# Editing an antibody Fv against a DUF1934 family protein

The target, a DUF1934 family protein from Mycoplasmatota: MKVQVDFSLMATDGTSIRFLTDGELTVEDNIRRLKFIEQTDAKLLTAIDIYTNKVKILRTGLIMMDMELNPQHETTLKMNTKEKFEMSMRCITDHLVIDDDYFEAIYQTEMDKEQGVYHQLKVTFKQDNTN

The starting Fv: VH: EVQLVESGGGLIQPGGSLRLSCAASGLNLATNDMSWVRQAPGKGLEWVSVITKYGLAFYADSVKGRFTISRDNSKNTLYLQMNSLRAEDTAVYYCARENGGFDSWGQGTLVTVSS VL: DIQMTQSPSSLSASVGDRVTITCQASQDVIKYLNWYQQKPGKAPKLLIYDATNLHTGVPSRFSGSGSGTDFTFTISSLQPEDIATYYCQQEAKLPWTFGQGTRLEIK

Computed backbone of the complex, before any changes:
Amino acid sequence: MKVQVDFSLMATDGTSIRFLTDGELTVEDNIRRLKFIEQTDAKLLTAIDIYTNKVKILRTGLIMMDMELNPQHETTLKMNTKEKFEMSMRCITDHLVIDDDYFEAIYQTEMDKEQGVYHQLKVTFKQDNTN
Amino acid sequence: EVQLVESGGGLIQPGGSLRLSCAASGLNLATNDMSWVRQAPGKGLEWVSVITKYGLAFYADSVKGRFTISRDNSKNTLYLQMNSLRAEDTAVYYCARENGGFDSWGQGTLVTVSS
Amino acid sequence: DIQMTQSPSSLSASVGDRVTITCQASQDVIKYLNWYQQKPGKAPKLLIYDATNLHTGVPSRFSGSGSGTDFTFTISSLQPEDIATYYCQQEAKLPWTFGQGTRLEIK
């Protein structure tokens, strides 16, 4: 199913990303899977699996990033570069709202003893009625 | 009936500190994104800072590290703590609600930074 | 930062005229472009949000169009109360930025 994706991320490290793009939404076993290409310089291919109470995000391209947004416990964000450099961060989800056509999350990422970076993410995906 | 009332402006010397307040009625700060926007005399509008309904704060580069936006949800009041003030911080400061654009504004409070 | 450039910087028009103001963004802001009216000594008022949507209570003589980097604000029939400075503003990417303003006068 084709959808229009409105992606918004603001982070306390100065990151600010907003774009509108076409995406694909599929549903299998009550898991909604959203795929799109990020409209940024990096052009990451993003797949988002939306469960009832958590969201899993895989981003691939110049980097590979695998993370889970889950308010019930701390998770691990894993990141690899093309040169096989691996790193991981703690991921702490402070808030997660999941609805029929969007989800919204507040989460922190922390590496070692550095102060965490706070993120506000909203992803809206609505069926495109003009096509 | 949204009303936003700024206070705390005044004359201050460079390097000084000042705290602005914005008392809100007719809206709940806990569920709204709130910004400070400033306007130097005879000049255009400049966004300064936002605090989102989730309590995350973001800043313009010109004020980052010197200004702190905060709120007290129990008093329904927005604050801007301004430290290390400079002459270029002289402006009328507005608080505004962001809701598909800045759809509600206070009347502004003047901050003058001068020797 | 995304720079917003308005044209013209000022204009004079007669009551009943069609007035057009343009706004150009230095980067793609998609549809996240707002228009404000500010009268001397007063706070700005939101007129148009997301390029084309009239804010509640705004008269229908005001309209907005465009997407991406090029946007247009139009007053279809100028009224005496429309004397003001008009600002565009992008909300696509922090820091949110305003145009330099367009001062509108009545002949």

The site lies mostly on the target's β-strands. The heavy chain's CDR-H2 loop covers M10, A11 and T12, along with H95, E104, I106, Y118 and Q120. The light chain's CDR-L1 and CDR-L3 meet D6, M10, S16, R18, F19 and L20.

Antibody residues are labelled heavy or light and numbered sequentially along each chain; unlabelled residues belong to the target. Each mutant is built on, and compared with, the best design so far, called the template. All structures and outcomes here are computed, and none has been confirmed by experiment.

## Heavy Y54→V / light A92→T

Heavy Y54, in CDR-H2, rests against H95, E104 and I106 and hydrogen-bonds to E104. Light A92, in CDR-L3, only grazes R18. What happens when both become small, branched residues?

Result: The pair is predicted to be very harmful, and the template stays. No reliable binding pose emerges. Losing the tyrosine's ring and hydroxyl is a likely cause, though the two edits cannot be separated.

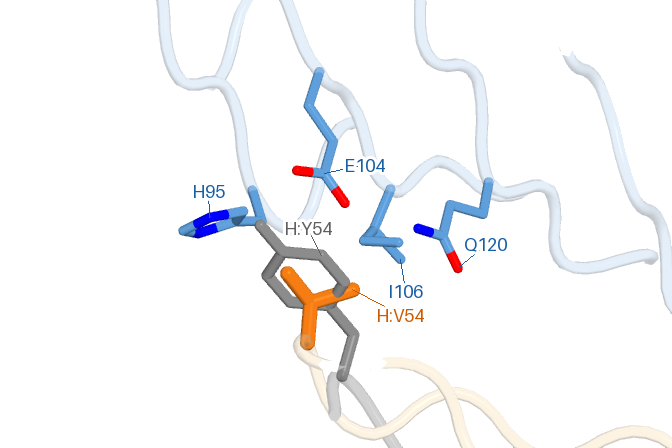
Heavy Y54→V near H95, E104 and I106, with the old side chain gray, the new one orange and target residues blue. Only one of the repeated predictions is pictured each time, with dashes for its possible hydrogen bonds; the text follows the consensus of the predictions, so the two can differ.

## Heavy T52→I

Heavy T52, in CDR-H2, lies against Q120 and hydrogen-bonds to it. How does isoleucine, also branched but larger and nonpolar, fare there?

Result: This edit is predicted to strengthen binding greatly, and the mutant becomes the template. Heavy I52 still touches Q120, without the hydrogen bond. Elsewhere, light I30 gains contact with R18 and heavy L56 loses contact with Q120. Nonpolar packing may be worth more here than a hydrogen bond that water could also supply.

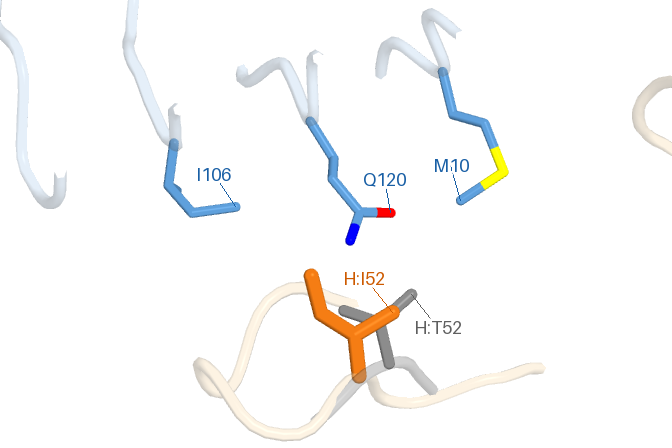
Heavy T52→I beside M10, I106 and Q120.

## Heavy Y54→R / light Y32→N

Heavy Y54 hydrogen-bonds to acidic E104, while light Y32, in CDR-L1, lies along R18 and hydrogen-bonds to it and D6. Can a positive arginine and a short amide stand in for these rings?

Result: Predicted binding weakens sharply, with no dependable pose, so both edits are dropped. Each removes an aromatic surface, and any attraction between arginine and E104 apparently fails to compensate.

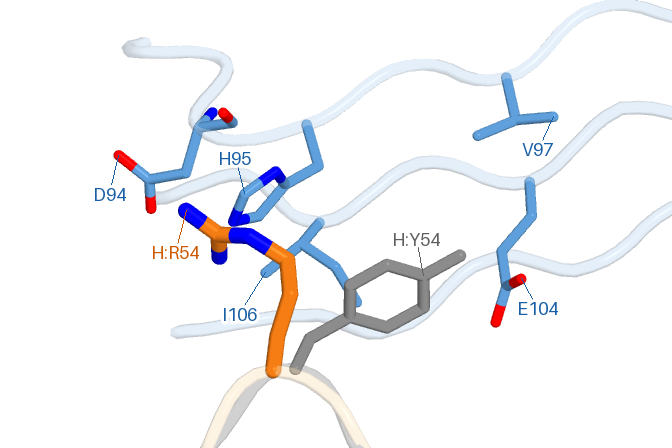
Heavy Y54→R, overlaid on the earlier design's pose, near H95, E104 and I106.

## Heavy F58→Y / light I30→V

Heavy F58, in CDR-H2, covers M10, A11 and T12. Light I30, in CDR-L1, touches R18, F19 and L20. What comes of adding a hydroxyl to the first and trimming a carbon from the second?

Result: Small as they are, these edits together are predicted to be very harmful, and neither is kept. The Fv cannot be placed with confidence, so contacts do not reveal which is responsible.

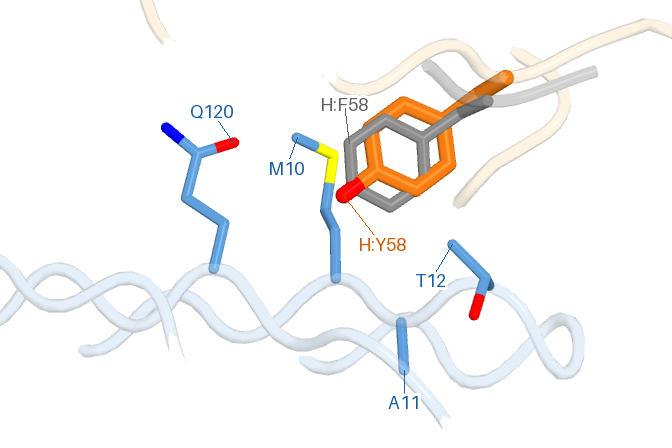
Heavy F58→Y next to M10, A11 and T12.

## Heavy L56→V / light Y32→F

Heavy L56, in CDR-H2, leans on Y118. Light Y32 lies against R18 and hydrogen-bonds to D6 and R18. How does the interface respond to a shorter side chain and a ring without its hydroxyl?

Result: The combination is predicted to be helpful and becomes the template. Heavy V56 still reaches Y118, and light F32 stays against R18, although the hydrogen bonds are gone. Those bonds appear dispensable, but the contacts do not explain the gain, and either edit could supply it.

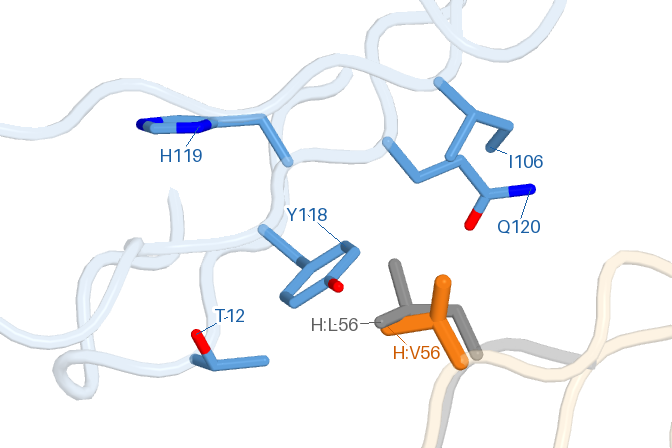
Heavy L56→V with I106, Y118 and Q120.

## Heavy F58→L / light I30→L

Heavy F58 spreads its ring over M10, A11 and T12, and light I30 sits against R18, F19 and L20. Does leucine, nonpolar but differently shaped, suit these two places?

Result: The mutant is predicted to weaken binding greatly and is set aside. It has no trustworthy pose. Shape may matter as well as hydrophobicity at one or both positions.

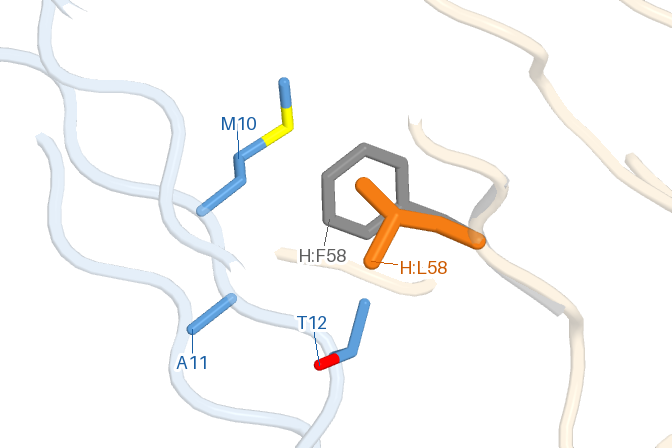
Heavy F58→L alongside M10, A11 and T12.

## Heavy K53→Y

Heavy K53, in CDR-H2, makes only glancing contact with E104. What does a neutral aromatic ring do in place of this flexible, positive side chain?

Result: This single edit is predicted to be very harmful, leaving no credible pose, and the template stands. Lysine may attract E104 without close packing, or the ring may disturb the loop.

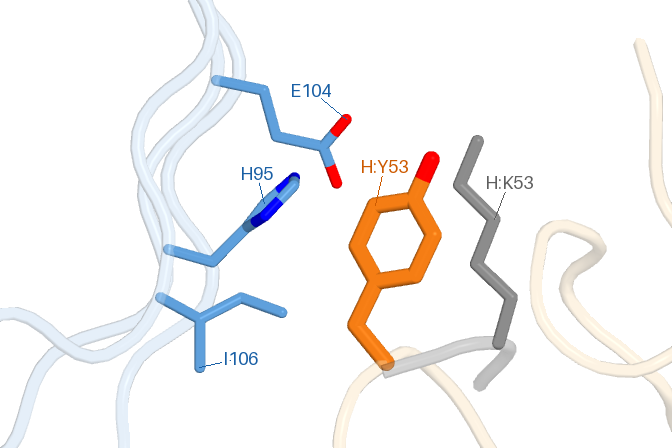
Heavy K53→Y near H95, E104 and I106.

## Heavy K53→R / light F32→Y

Heavy K53 brushes E104, and light F32 rests on R18. What if the first keeps its charge as arginine while the second regains its hydroxyl?

Result: Binding is predicted to weaken severely, the pose is uncertain, and the edits are discarded. Earlier templates accommodate light Y32, so suspicion falls on the arginine, although it is not tested alone. Positive charge may not be enough at heavy position 53.

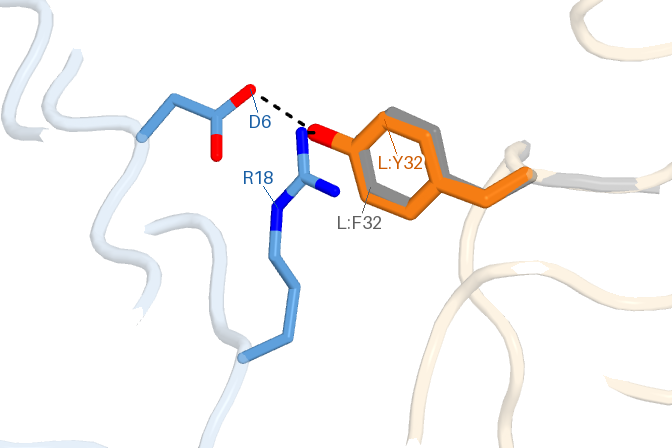
Light F32→Y beside D6 and R18.

## Heavy Y54→K / light L94→I

Heavy Y54 contacts H95, E104 and I106. Light L94, in CDR-L3, touches M10 and makes a backbone hydrogen bond to S16. How do lysine and isoleucine perform in these roles?

Result: They are predicted to be strongly harmful together, and the template is unchanged. With no reliable pose to inspect, the missing tyrosine is again a plausible cause, but altered branching at light position 94 could contribute.

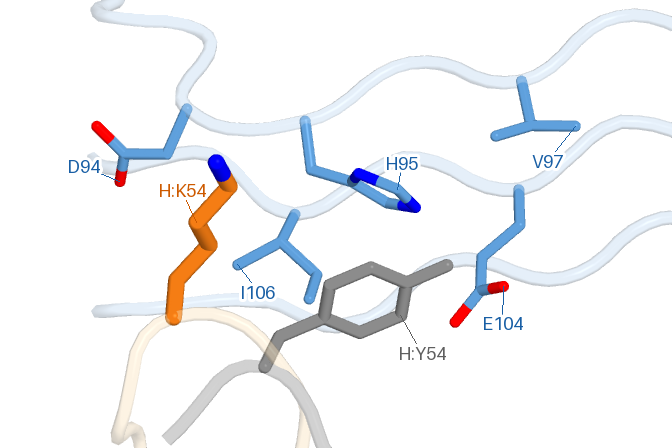
Heavy Y54→K among H95, V97, E104 and I106.

## Heavy F58→Y

Heavy F58 lies over M10, A11 and T12. What does the extra hydroxyl do when light I30 is left alone?

Result: By itself, the edit is predicted to weaken binding greatly, and it is not retained. No convincing pose is found. The hydroxyl may crowd the target or be buried without a partner, and this edit could account for the earlier loss alongside light I30→V.

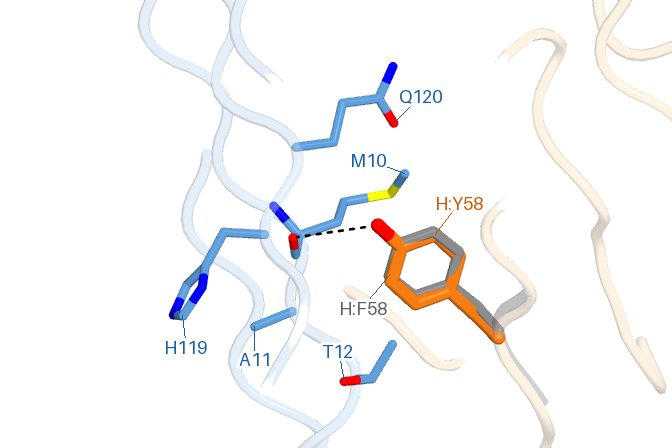
Heavy F58→Y with M10, A11, T12 and Q120.

## Heavy I52→M / heavy K53→H

Heavy I52 presses against Q120, and its neighbour heavy K53 skims E104. What follows from a flexible methionine and a mostly neutral histidine?

Result: The prediction is a large loss of binding with no clear pose, so the template remains. Removing the lysine may be enough to explain this, which leaves methionine's own effect unknown.

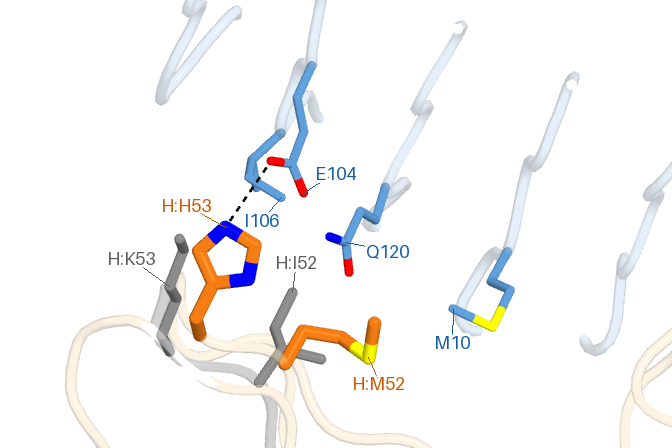
Heavy I52→M / heavy K53→H near M10, E104, I106 and Q120.

## Heavy K53→F

Heavy K53 sits just within reach of E104. How does a wholly nonpolar ring fare here?

Result: Phenylalanine is predicted to be very harmful and is dropped. As with tyrosine, the pose is unresolved. That suggests the trouble lies in gaining a bulky ring or losing lysine, rather than in tyrosine's hydroxyl.

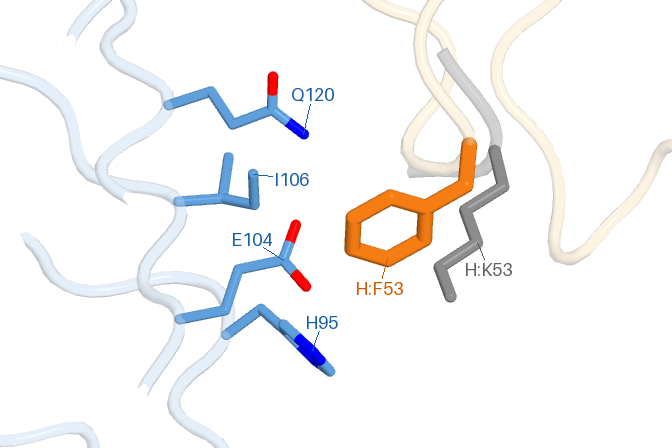
Heavy K53→F beside H95, E104 and I106.

## Heavy I52→H / heavy Y54→R

Heavy I52 meets Q120, while heavy Y54 spans H95, E104 and I106. What happens when both become more polar?

Result: This mutant is predicted to weaken binding drastically, yields no dependable pose and is not carried forward. The loss fits a need for heavy Y54, though histidine may also spoil the packing at Q120.

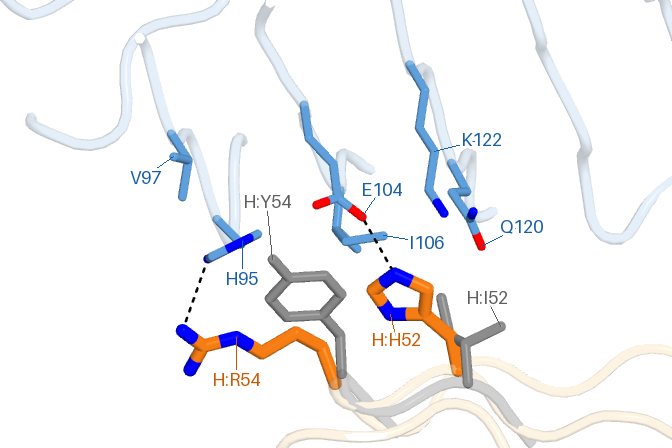
Heavy I52→H / heavy Y54→R with H95, E104, I106 and Q120.

## Heavy E98→N / light I30→Y

Heavy E98, in CDR-H3, has no consistent contact with the target. Light I30 touches R18, F19 and L20. What is the effect of removing the former's charge and giving the latter a ring?

Result: The pair is predicted to strengthen binding and becomes the template. Heavy N98 still lacks a steady contact, and light Y30 lies on F19 and L20 but no longer on R18. Light K31 now touches L20, and light E91 gains a backbone hydrogen bond to R18. The light chain may settle more favorably against this strand, though an indirect effect of the heavy edit is also possible.

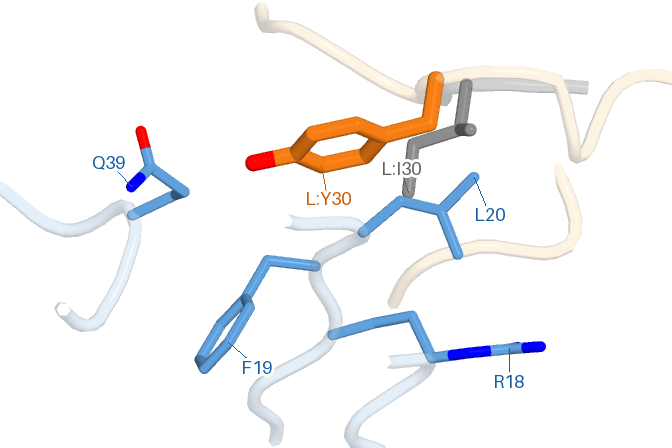
Light I30→Y near R18, F19, L20 and Q39.

## Light A92→E

Light A92 only brushes S16 and R18. What does a negative glutamate do so close to the arginine?

Result: It is predicted to be very harmful, and the template keeps alanine. Light E92 rests against R18, while light F32 gains contact with D6 and light L94 with S16. These added contacts do not explain the loss. One possibility is the cost of partly burying a charge that forms no salt bridge.

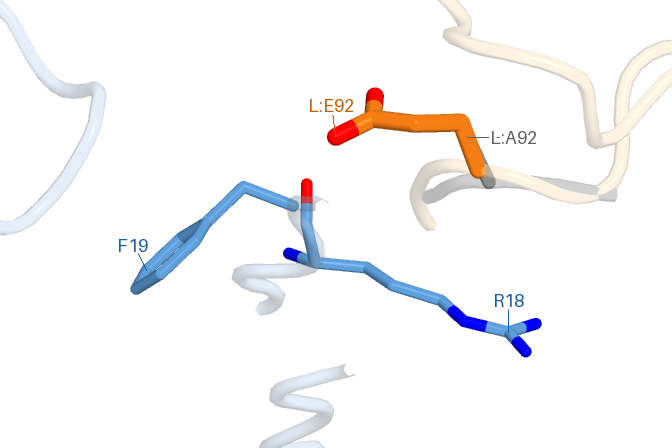
Light A92→E beside R18 and F19.

## Heavy A57→P / light A92→V

Heavy A57, in CDR-H2, grazes T12, much as light A92 grazes S16 and R18. How do a rigid proline and a branched valine fare at these margins?

Result: The pair is predicted to be harmless but brings no clear gain, so the template stays. Both contacts remain faint, and light L94 adds packing against S16. These edges seem to tolerate modest nonpolar replacements, at least together.

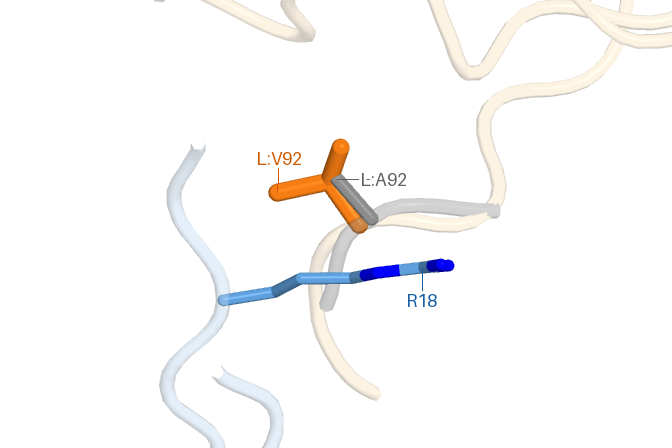
Light A92→V next to R18.

## The final design

The best design carries heavy T52→I / heavy L56→V / heavy E98→N / light I30→Y / light Y32→F. It is predicted to bind far better than the starting Fv, with a confidently modelled interface.

Its sequence: VH: EVQLVESGGGLIQPGGSLRLSCAASGLNLATNDMSWVRQAPGKGLEWVSVIIKYGVAFYADSVKGRFTISRDNSKNTLYLQMNSLRAEDTAVYYCARNNGGFDSWGQGTLVTVSS VL: DIQMTQSPSSLSASVGDRVTITCQASQDVYKFLNWYQQKPGKAPKLLIYDATNLHTGVPSRFSGSGSGTDFTFTISSLQPEDIATYYCQQEAKLPWTFGQGTRLEIK

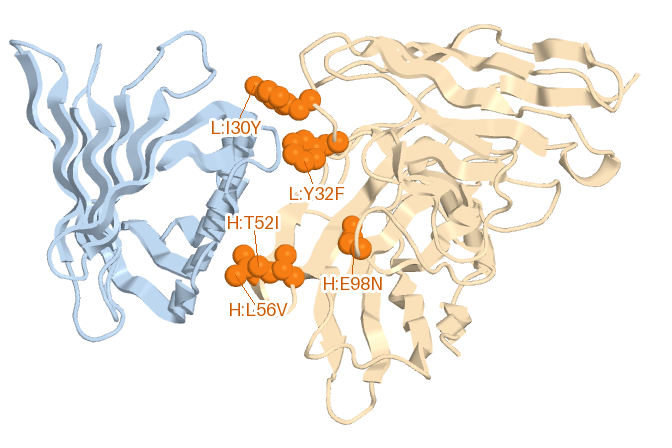
The whole final complex, with the target pale blue, the binder pale orange and side chains that differ from the start as orange spheres.

## What this target wants from a binder

In CDR-H2, the predictions favor nonpolar heavy I52 against Q120, compact heavy V56 against Y118, and the plain ring of heavy F58 over M10, A11 and T12. They also favor keeping heavy K53 near E104 and heavy Y54 across H95, E104 and I106, although that tyrosine is only ever replaced alongside another edit. From the framework, heavy K64 adds a hydrogen bond to the backbone of T12.

On the light chain, the favored design places aromatic rings along one strand: light Y30 on F19 and L20, and light F32 on R18 and L20. Each arrives with a heavy edit, so its individual value is uncertain. Light K31 touches L20 and nonpolar light L94 touches M10, while backbone hydrogen bonds link light E91 to R18 and light L94 to S16.

The predictions argue against rings at heavy position 53, a hydroxyl on heavy F58, glutamate at light position 92 and, less directly, trading heavy Y54 for a small or positive residue. Overall, they favor well-fitted nonpolar and aromatic surfaces over new charges placed opposite E104 or R18.